# Editing an antibody Fv against an antibiotic biosynthesis monooxygenase

An arginine on a strand of the target, an antibiotic biosynthesis monooxygenase from Actinomycetes, met all three heavy-chain loops of the starting antibody Fv. Beside it lay an aspartate and a hydrophobic patch formed by helical residues. Every structure and binding outcome described here came from computation, and none was measured.

Target sequence: MAYVVLATWIAKPGEADAIRKILETVTPGNRAEEKVLAFQAHVSKDDPNTFVLYEKYADASGYADHRGTEAFKTHVLGDAIPRLADRTVREFETIE

Starting Fv: VH: EVQLVQSGAEVKKPGESLKISCKGSGYTSTKSYIAWVRQMPGKGLEWMGMIDMDYLFIRYSPSFQGQVTISADKSITTAYLQWSSLKASDTAMYYCARREISNSDGLDYWGQGTLVTVSS VL: DIVMTQTPLSSPVTLGQPASISCRSSQSLEHAGGENRLSWLQQRPGQPPRLLIYKASNRFSGVPDRFSGSGAGTDFTLKISRVEAEDVGVYYCMQYILMPYTFGGGTKVEIK

Co-folded model of the target and the binder:
């Protein structure tokens, strides 16, 4: 069974383009991480400030490893997070 | 049981420093935000700011930016509110409140409050 | 900052009678997905605030069903169908769509 994270990011007014660029920048490297099975960022069709990140890991340690990377510290913690009005995170296990 | 337990009441003089605490239990600390809310005597509620207990990122209300410091030690599920130099106008009840990172239910559990009295 | 305007300021009520509290926001509290990010809090005398209603109409765990929330966009209402002695206190609406989170000025419910 795999470990799934669904994150919702809501950009502050005027920050949506920056968030989109950050997500484009980090996605290739995120997908290359050993324990990342899938990583896809999405923007809402109804609200350009709302993004959903689908993250699938081999197990919970993959999510912990992801948050320890230099790319995460630089682009997520140092750049994206300050531009968000809100962030939620929900965790799941795959049924199969 | 989700609980937020705050440090005890404080009586201070103007110019003194102070750090009060909010310790959470009954939930996973990295899956929460902790907000600080001020209630001046006989007045309503004011959101001071909030800390992401996972990333330790802090968002302040503009009214409190530069006036207080919010911090945390996530290893013991504890958030802090700190003044470098108290004023008489800081006399108030201070609450901490939790928001789960996993949902959008707002501030769901509240601490018992810490009364801070600043007088000469 | 989103301004929250709450009426009435005081609501004296006979035991067993209903109470209704209004909250209006300076901007829509509706999230893009249709959810309204509005909470109602109860503060009994000498106690911390307690969550009653979130997302405008959802009762929080352990809240009696005599409390109900309604409204959308900029206009919201908290109703207590039959006021009990334990319902005495101050009620606040709070928006959590945008930081800083902001509260209404409060409505004091008391038994007359």

That arginine was target R87. Numbering runs sequentially along each chain, and binder residues are marked heavy-chain or light-chain. Each round was compared with the incumbent, the best design up to that point.

## Round 1: heavy-chain S102M

Heavy-chain S102M, in CDR-H3, was predicted to weaken binding greatly. The serine had only grazed target V89 and R90, and the variant could not be placed reliably. There may have been too little room beside the strand for methionine.

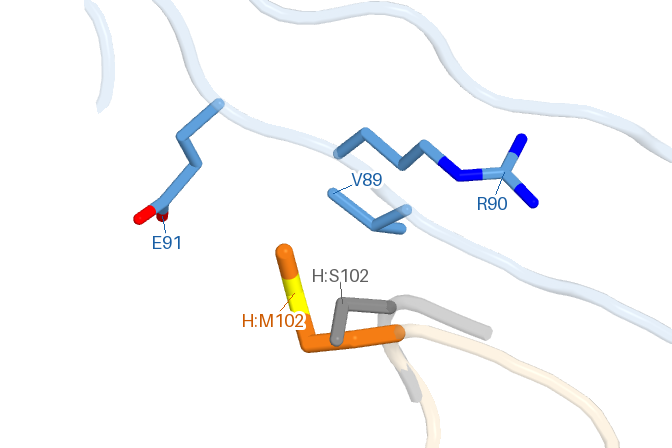
Heavy-chain S102M, with the old side chain gray, the new one orange, and target V89, R90 and E91 blue. Each close-up shows one of several predicted models, with close polar atoms joined by dashes; the text goes by what most predictions agree on, which may be fewer bonds.

## Round 2: heavy-chain N103Q

The modelled interaction got weaker with heavy-chain N103Q. This CDR-H3 asparagine had brushed target T88, and glutamine carries the same amide one carbon farther out. With no dependable pose for the variant, that faint contact left the loss unexplained.

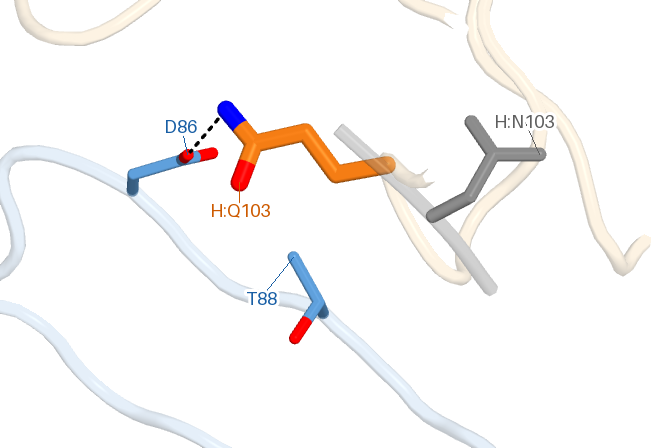
Heavy-chain N103Q near target D86 and T88.

## Round 3: heavy-chain R99H

Heavy-chain R99H was predicted to be severely damaging. The arginine had reached from CDR-H3 to form a salt bridge with target D86. Histidine, shorter and mostly neutral, probably could not replace it, although the variant's pose was uncertain.

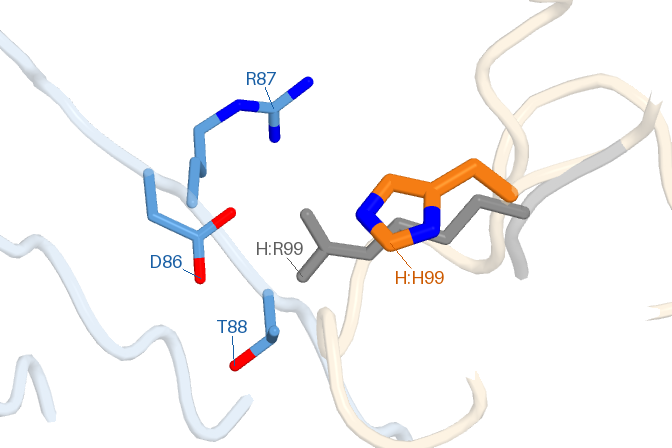
Heavy-chain R99H laid onto the earlier design's pose, with target D86, R87 and T88.

## Round 4: heavy-chain S102L/light-chain H31Q

Together, heavy-chain S102L/light-chain H31Q were expected to hurt. The serine had lain lightly against target V89 and R90, while the CDR-L1 histidine had rested on target I10. No trustworthy pose emerged, and the cost of a bulkier leucine could not be separated from that of losing the histidine ring.

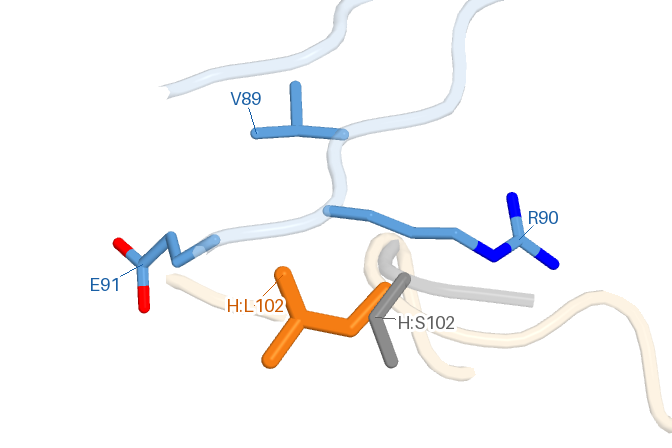
Heavy-chain S102L beside target V89, R90 and E91.

## Round 5: heavy-chain F57L

Heavy-chain F57L, in CDR-H2, was predicted to weaken binding, so the starting design remained the incumbent. Phenylalanine had covered target I81 and P82. The variant's placement was unclear, but leucine may have offered too little surface to these helical residues.

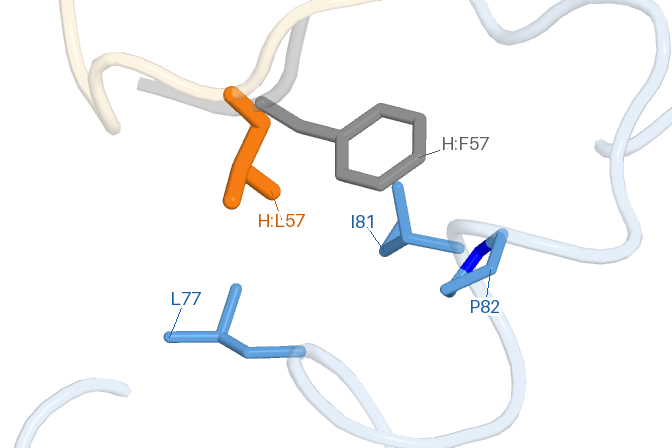
Heavy-chain F57L with target L77, I81 and P82.

## Round 6: heavy-chain Y55L

Heavy-chain Y55L was predicted to strengthen binding and entered the incumbent. The CDR-H2 tyrosine had packed against target F72, L77, I81 and R87, and had hydrogen-bonded to R87. Leucine gave up that bond but kept all four packing partners, suggesting that hydrophobic fit mattered more here than the hydroxyl.

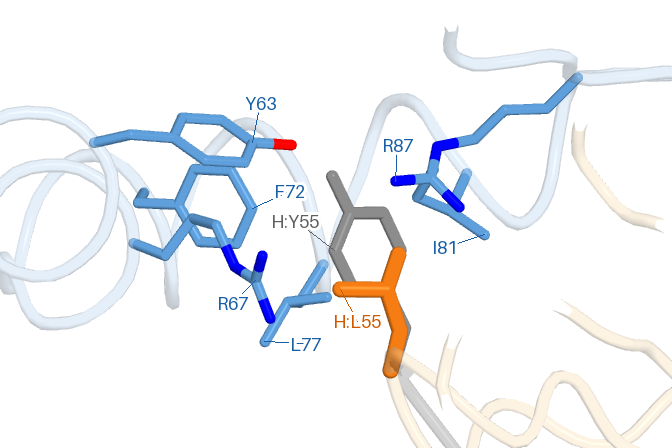
Heavy-chain Y55L among target F72, L77, I81 and R87.

## Round 7: heavy-chain I101F

With heavy-chain I101F, the modelled interaction became much weaker. In the incumbent, this CDR-H3 residue had made a backbone-to-backbone hydrogen bond with target V89, whereas phenylalanine merely packed against V89.

Light-chain H31, A32 and R37 also lost their respective contacts with target I10, D47 and D86, the last a salt bridge. New packing of heavy-chain K31 on target E91 and light-chain M99 on target D86 did not compensate. The rigid ring may have shifted the whole Fv.

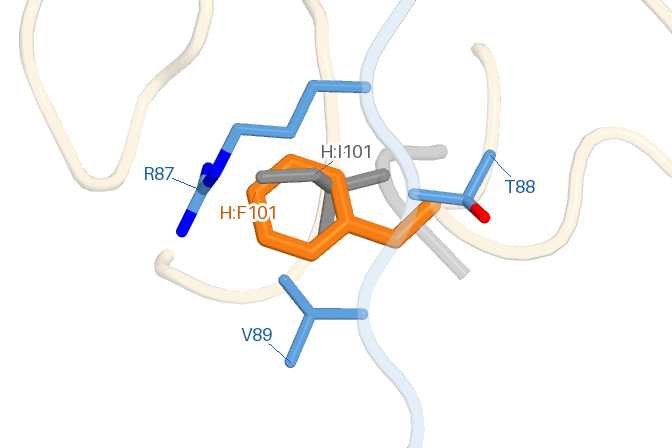
Heavy-chain I101F alongside target R87, T88 and V89.

## Round 8: heavy-chain D52Y/I101S

Heavy-chain D52Y/I101S was expected to hurt badly. The CDR-H2 aspartate had formed a salt bridge with target R87, and the isoleucine backbone had bonded to target V89. Losing the negative charge was a plausible cause, but with two edits and no reliable pose, neither could be singled out.

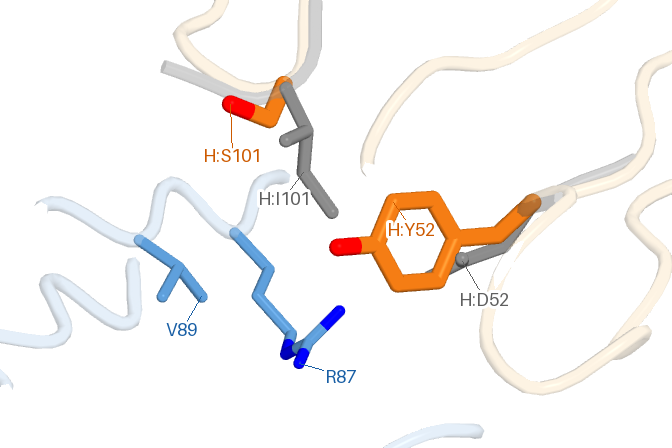
Heavy-chain D52Y/I101S laid onto the earlier design's pose, with target R87 and V89.

## Round 9: heavy-chain S102Y

Predicted binding weakened sharply with heavy-chain S102Y. In the incumbent, the serine had a backbone hydrogen bond to target R90, while the variant had no well-defined pose. Methionine, leucine (in a paired edit) and tyrosine had all fared worse, consistent with a position suited to a small residue.

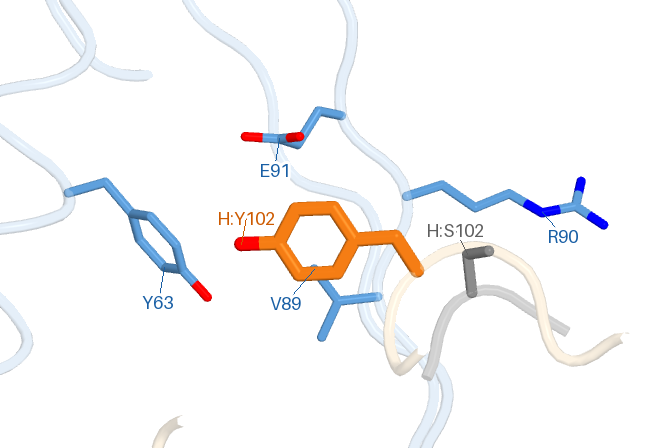
Heavy-chain S102Y near target Y63, V89, R90 and E91.

## Round 10: heavy-chain Y33E

Heavy-chain Y33E, in CDR-H1, was predicted to be highly damaging. Tyrosine had hydrogen-bonded to the backbone of target R87. The variant could not be positioned with confidence, but glutamate probably lacked the reach and the donor group for that bond, however attractive an acid near an arginine might look.

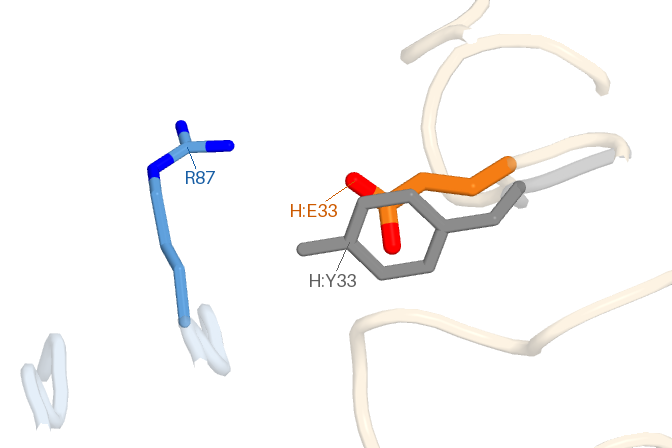
Heavy-chain Y33E with target R87.

## Round 11: heavy-chain S32Y

The modelled interaction got far weaker with heavy-chain S32Y. This CDR-H1 serine had no persistent target contact, and the variant's pose was unresolved, so contacts offered no explanation. A large ring might have distorted the loop, whose neighbouring residues did engage the target.

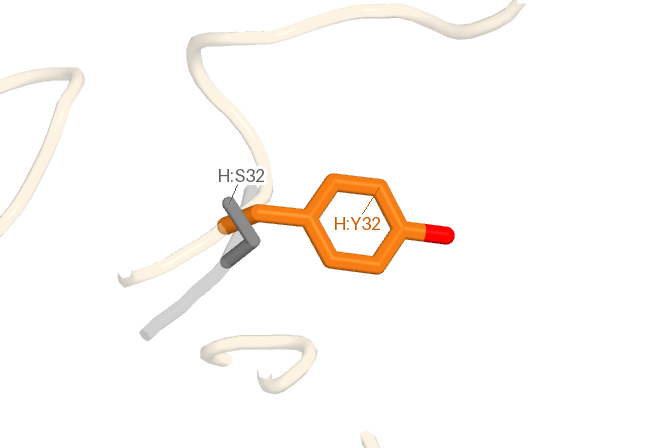
Heavy-chain S32Y, with no target residue close enough to be drawn.

## Round 12: light-chain M99P

Light-chain M99P was predicted to strengthen binding greatly and was carried forward with heavy-chain Y55L. Methionine had scarcely reached target A85, whereas proline packed against it. The compact ring may have fitted the small alanine better, and it may also have stiffened CDR-L3 in a useful shape.

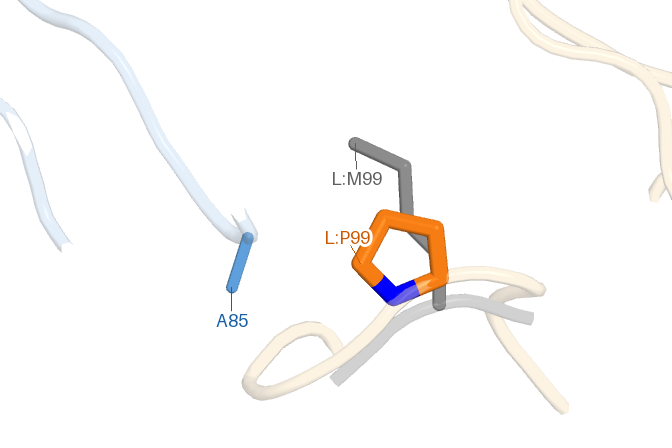
Light-chain M99P beside target A85.

## Round 13: heavy-chain D54E

Heavy-chain D54E was predicted to be tolerated, with no clear gain, and was not kept. The CDR-H2 aspartate had formed a salt bridge with target R67. Glutamate retained it and added both a bridge to target R87 and a hydrogen bond to target Y63. The cost of ordering and desolvating a longer side chain may have offset these extra contacts.

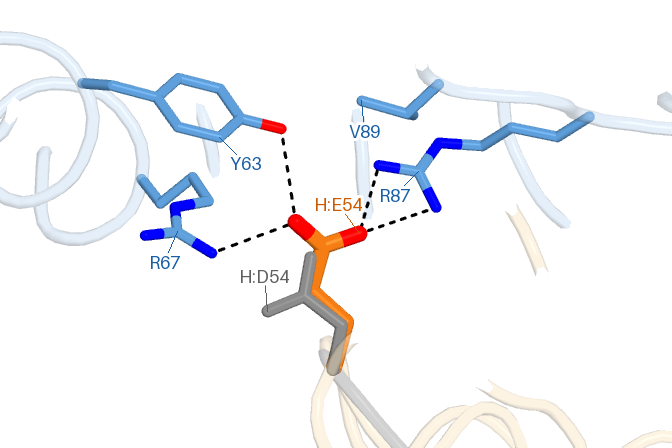
Heavy-chain D54E among target Y63, R67, R87 and V89.

## Round 14: heavy-chain Y33W

Heavy-chain Y33W was expected to hurt. Tryptophan only skimmed target R87, losing tyrosine's hydrogen bond to its backbone. Heavy-chain L55, heavy-chain F57 and light-chain H31 lost their packing on target R87, P82 and I10, respectively.

In exchange, heavy-chain R99 and S102 gained hydrogen bonds to the backbones of target R87 and V89, and heavy-chain K31 packed against target E91. The larger ring seemed to have rearranged the interface at a net cost.

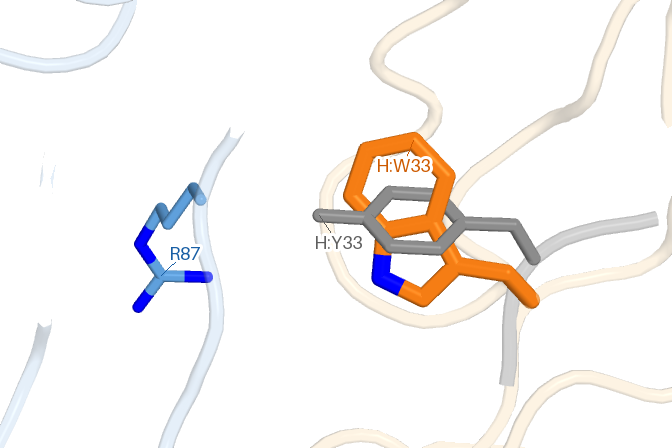
Heavy-chain Y33W next to target R87.

## Round 15: heavy-chain D108P/light-chain H31V

Heavy-chain D108P/light-chain H31V was predicted to be advantageous, and both edits joined the incumbent. Heavy-chain position 108, in CDR-H3, had no lasting target contact before or after. The light-chain histidine had packed against target I10 and hydrogen-bonded to target T50, while valine only brushed I10.

Elsewhere, heavy-chain R99 gained a hydrogen bond to the backbone of target R87. The edited residues' own contacts did not explain the improvement. A change in loop shape was possible, but neither edit was tried alone.

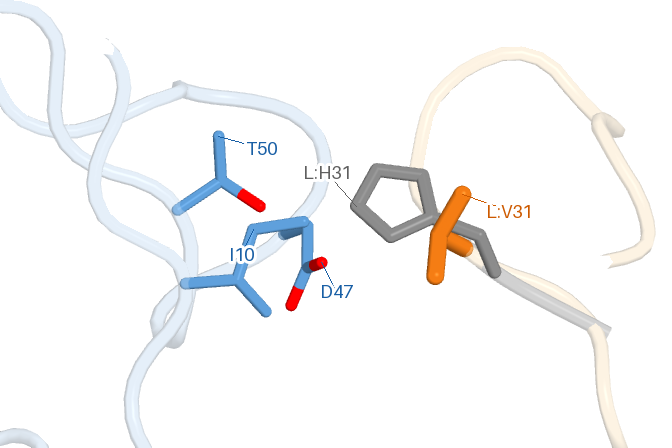
Light-chain H31V with target I10, D47 and T50.

## Round 16: heavy-chain R59L

Heavy-chain R59L made the modelled interaction much weaker. Despite sitting near the like charge of target K12, this CDR-H2 arginine had hydrogen-bonded to the backbones of target I81 and L84. The variant gave no credible pose. Those bonds, which a leucine side chain cannot make, probably outweighed any repulsion.

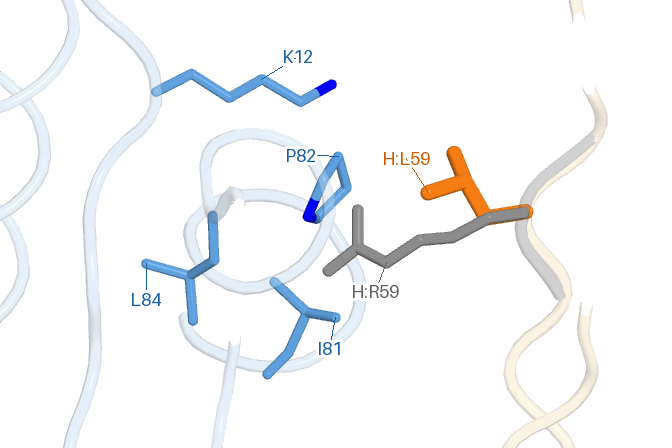
Heavy-chain R59L laid onto the earlier design's pose, with target K12, I81, P82 and L84.

## Round 17: heavy-chain I101K

Heavy-chain I101K left predicted binding about the same, and the incumbent kept isoleucine. Lysine preserved the backbone hydrogen bond with target V89 but lost the packing there and brought a positive charge near target R87. Heavy-chain L55 and R99 lost their contacts with R87, as did light-chain L98 with target K12. Set beside the phenylalanine result, this suggested that backbone pairing mattered more than side-chain hydrophobicity.

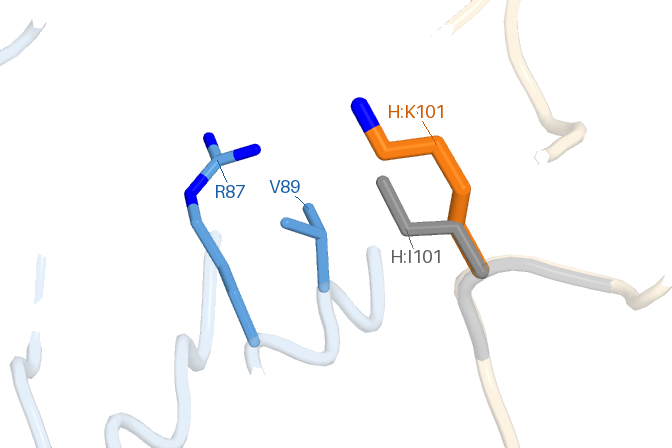
Heavy-chain I101K near target R87 and V89.

## Round 18: heavy-chain L55D

Heavy-chain L55D was predicted to be very damaging. Leucine had nestled against target F72, L77 and R87. Aspartate kept only the L77 packing and formed a salt bridge with R87, while heavy-chain R59 came close to that arginine's like charge. The bridge apparently could not repay the cost of putting a charge in a hydrophobic patch.

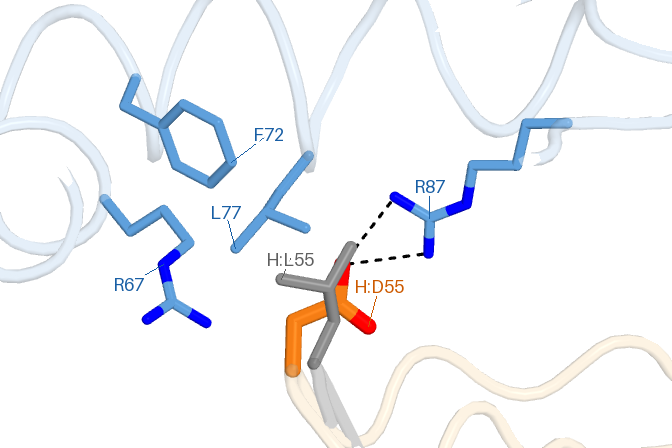
Heavy-chain L55D among target R67, F72, L77 and R87.

## The resulting design

The best design overall carried heavy-chain Y55L/D108P and light-chain H31V/M99P. It was predicted to bind far more strongly than the start, and its interface was modelled with confidence.

Final Fv: VH: EVQLVQSGAEVKKPGESLKISCKGSGYTSTKSYIAWVRQMPGKGLEWMGMIDMDLLFIRYSPSFQGQVTISADKSITTAYLQWSSLKASDTAMYYCARREISNSDGLPYWGQGTLVTVSS VL: DIVMTQTPLSSPVTLGQPASISCRSSQSLEVAGGENRLSWLQQRPGQPPRLLIYKASNRFSGVPDRFSGSGAGTDFTLKISRVEAEDVGVYYCMQYILPPYTFGGGTKVEIK

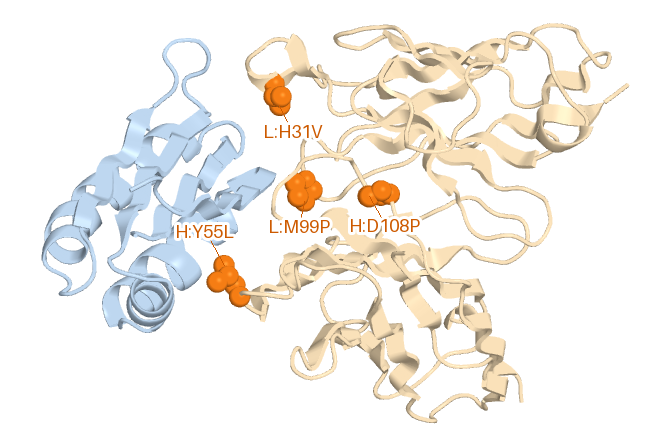
The whole final complex, with the target pale blue, the binder pale orange, and side chains that differ from the start as orange spheres.

## What this target wants from a binder

Along the target's strand, the predictions favored complementary charges and backbone hydrogen bonds. Target R87 paired with heavy-chain D52 and offered its backbone to heavy-chain Y33, while target D86 drew heavy-chain R99 and light-chain R37. Heavy-chain position 101 accepted isoleucine or lysine, both of which kept the backbone bond to target V89.

On the helical side, they favored leucine at heavy-chain 55 against target F72 and L77, phenylalanine at heavy-chain 57 over target I81 and P82, and arginine at heavy-chain 59 to bond with the target backbone. Either acid at heavy-chain 54 served target R67. Elsewhere, proline at light-chain 99 suited target A85, and heavy-chain P108 and light-chain V31 were supported only as a pair.

The predictions argued against enlarging heavy-chain S32, S102 or N103, against replacing heavy-chain Y33, R59 or R99, and against phenylalanine at heavy-chain 101 or an acid at heavy-chain 55. An extra salt bridge to target R87 was not enough, by itself, to improve predicted binding.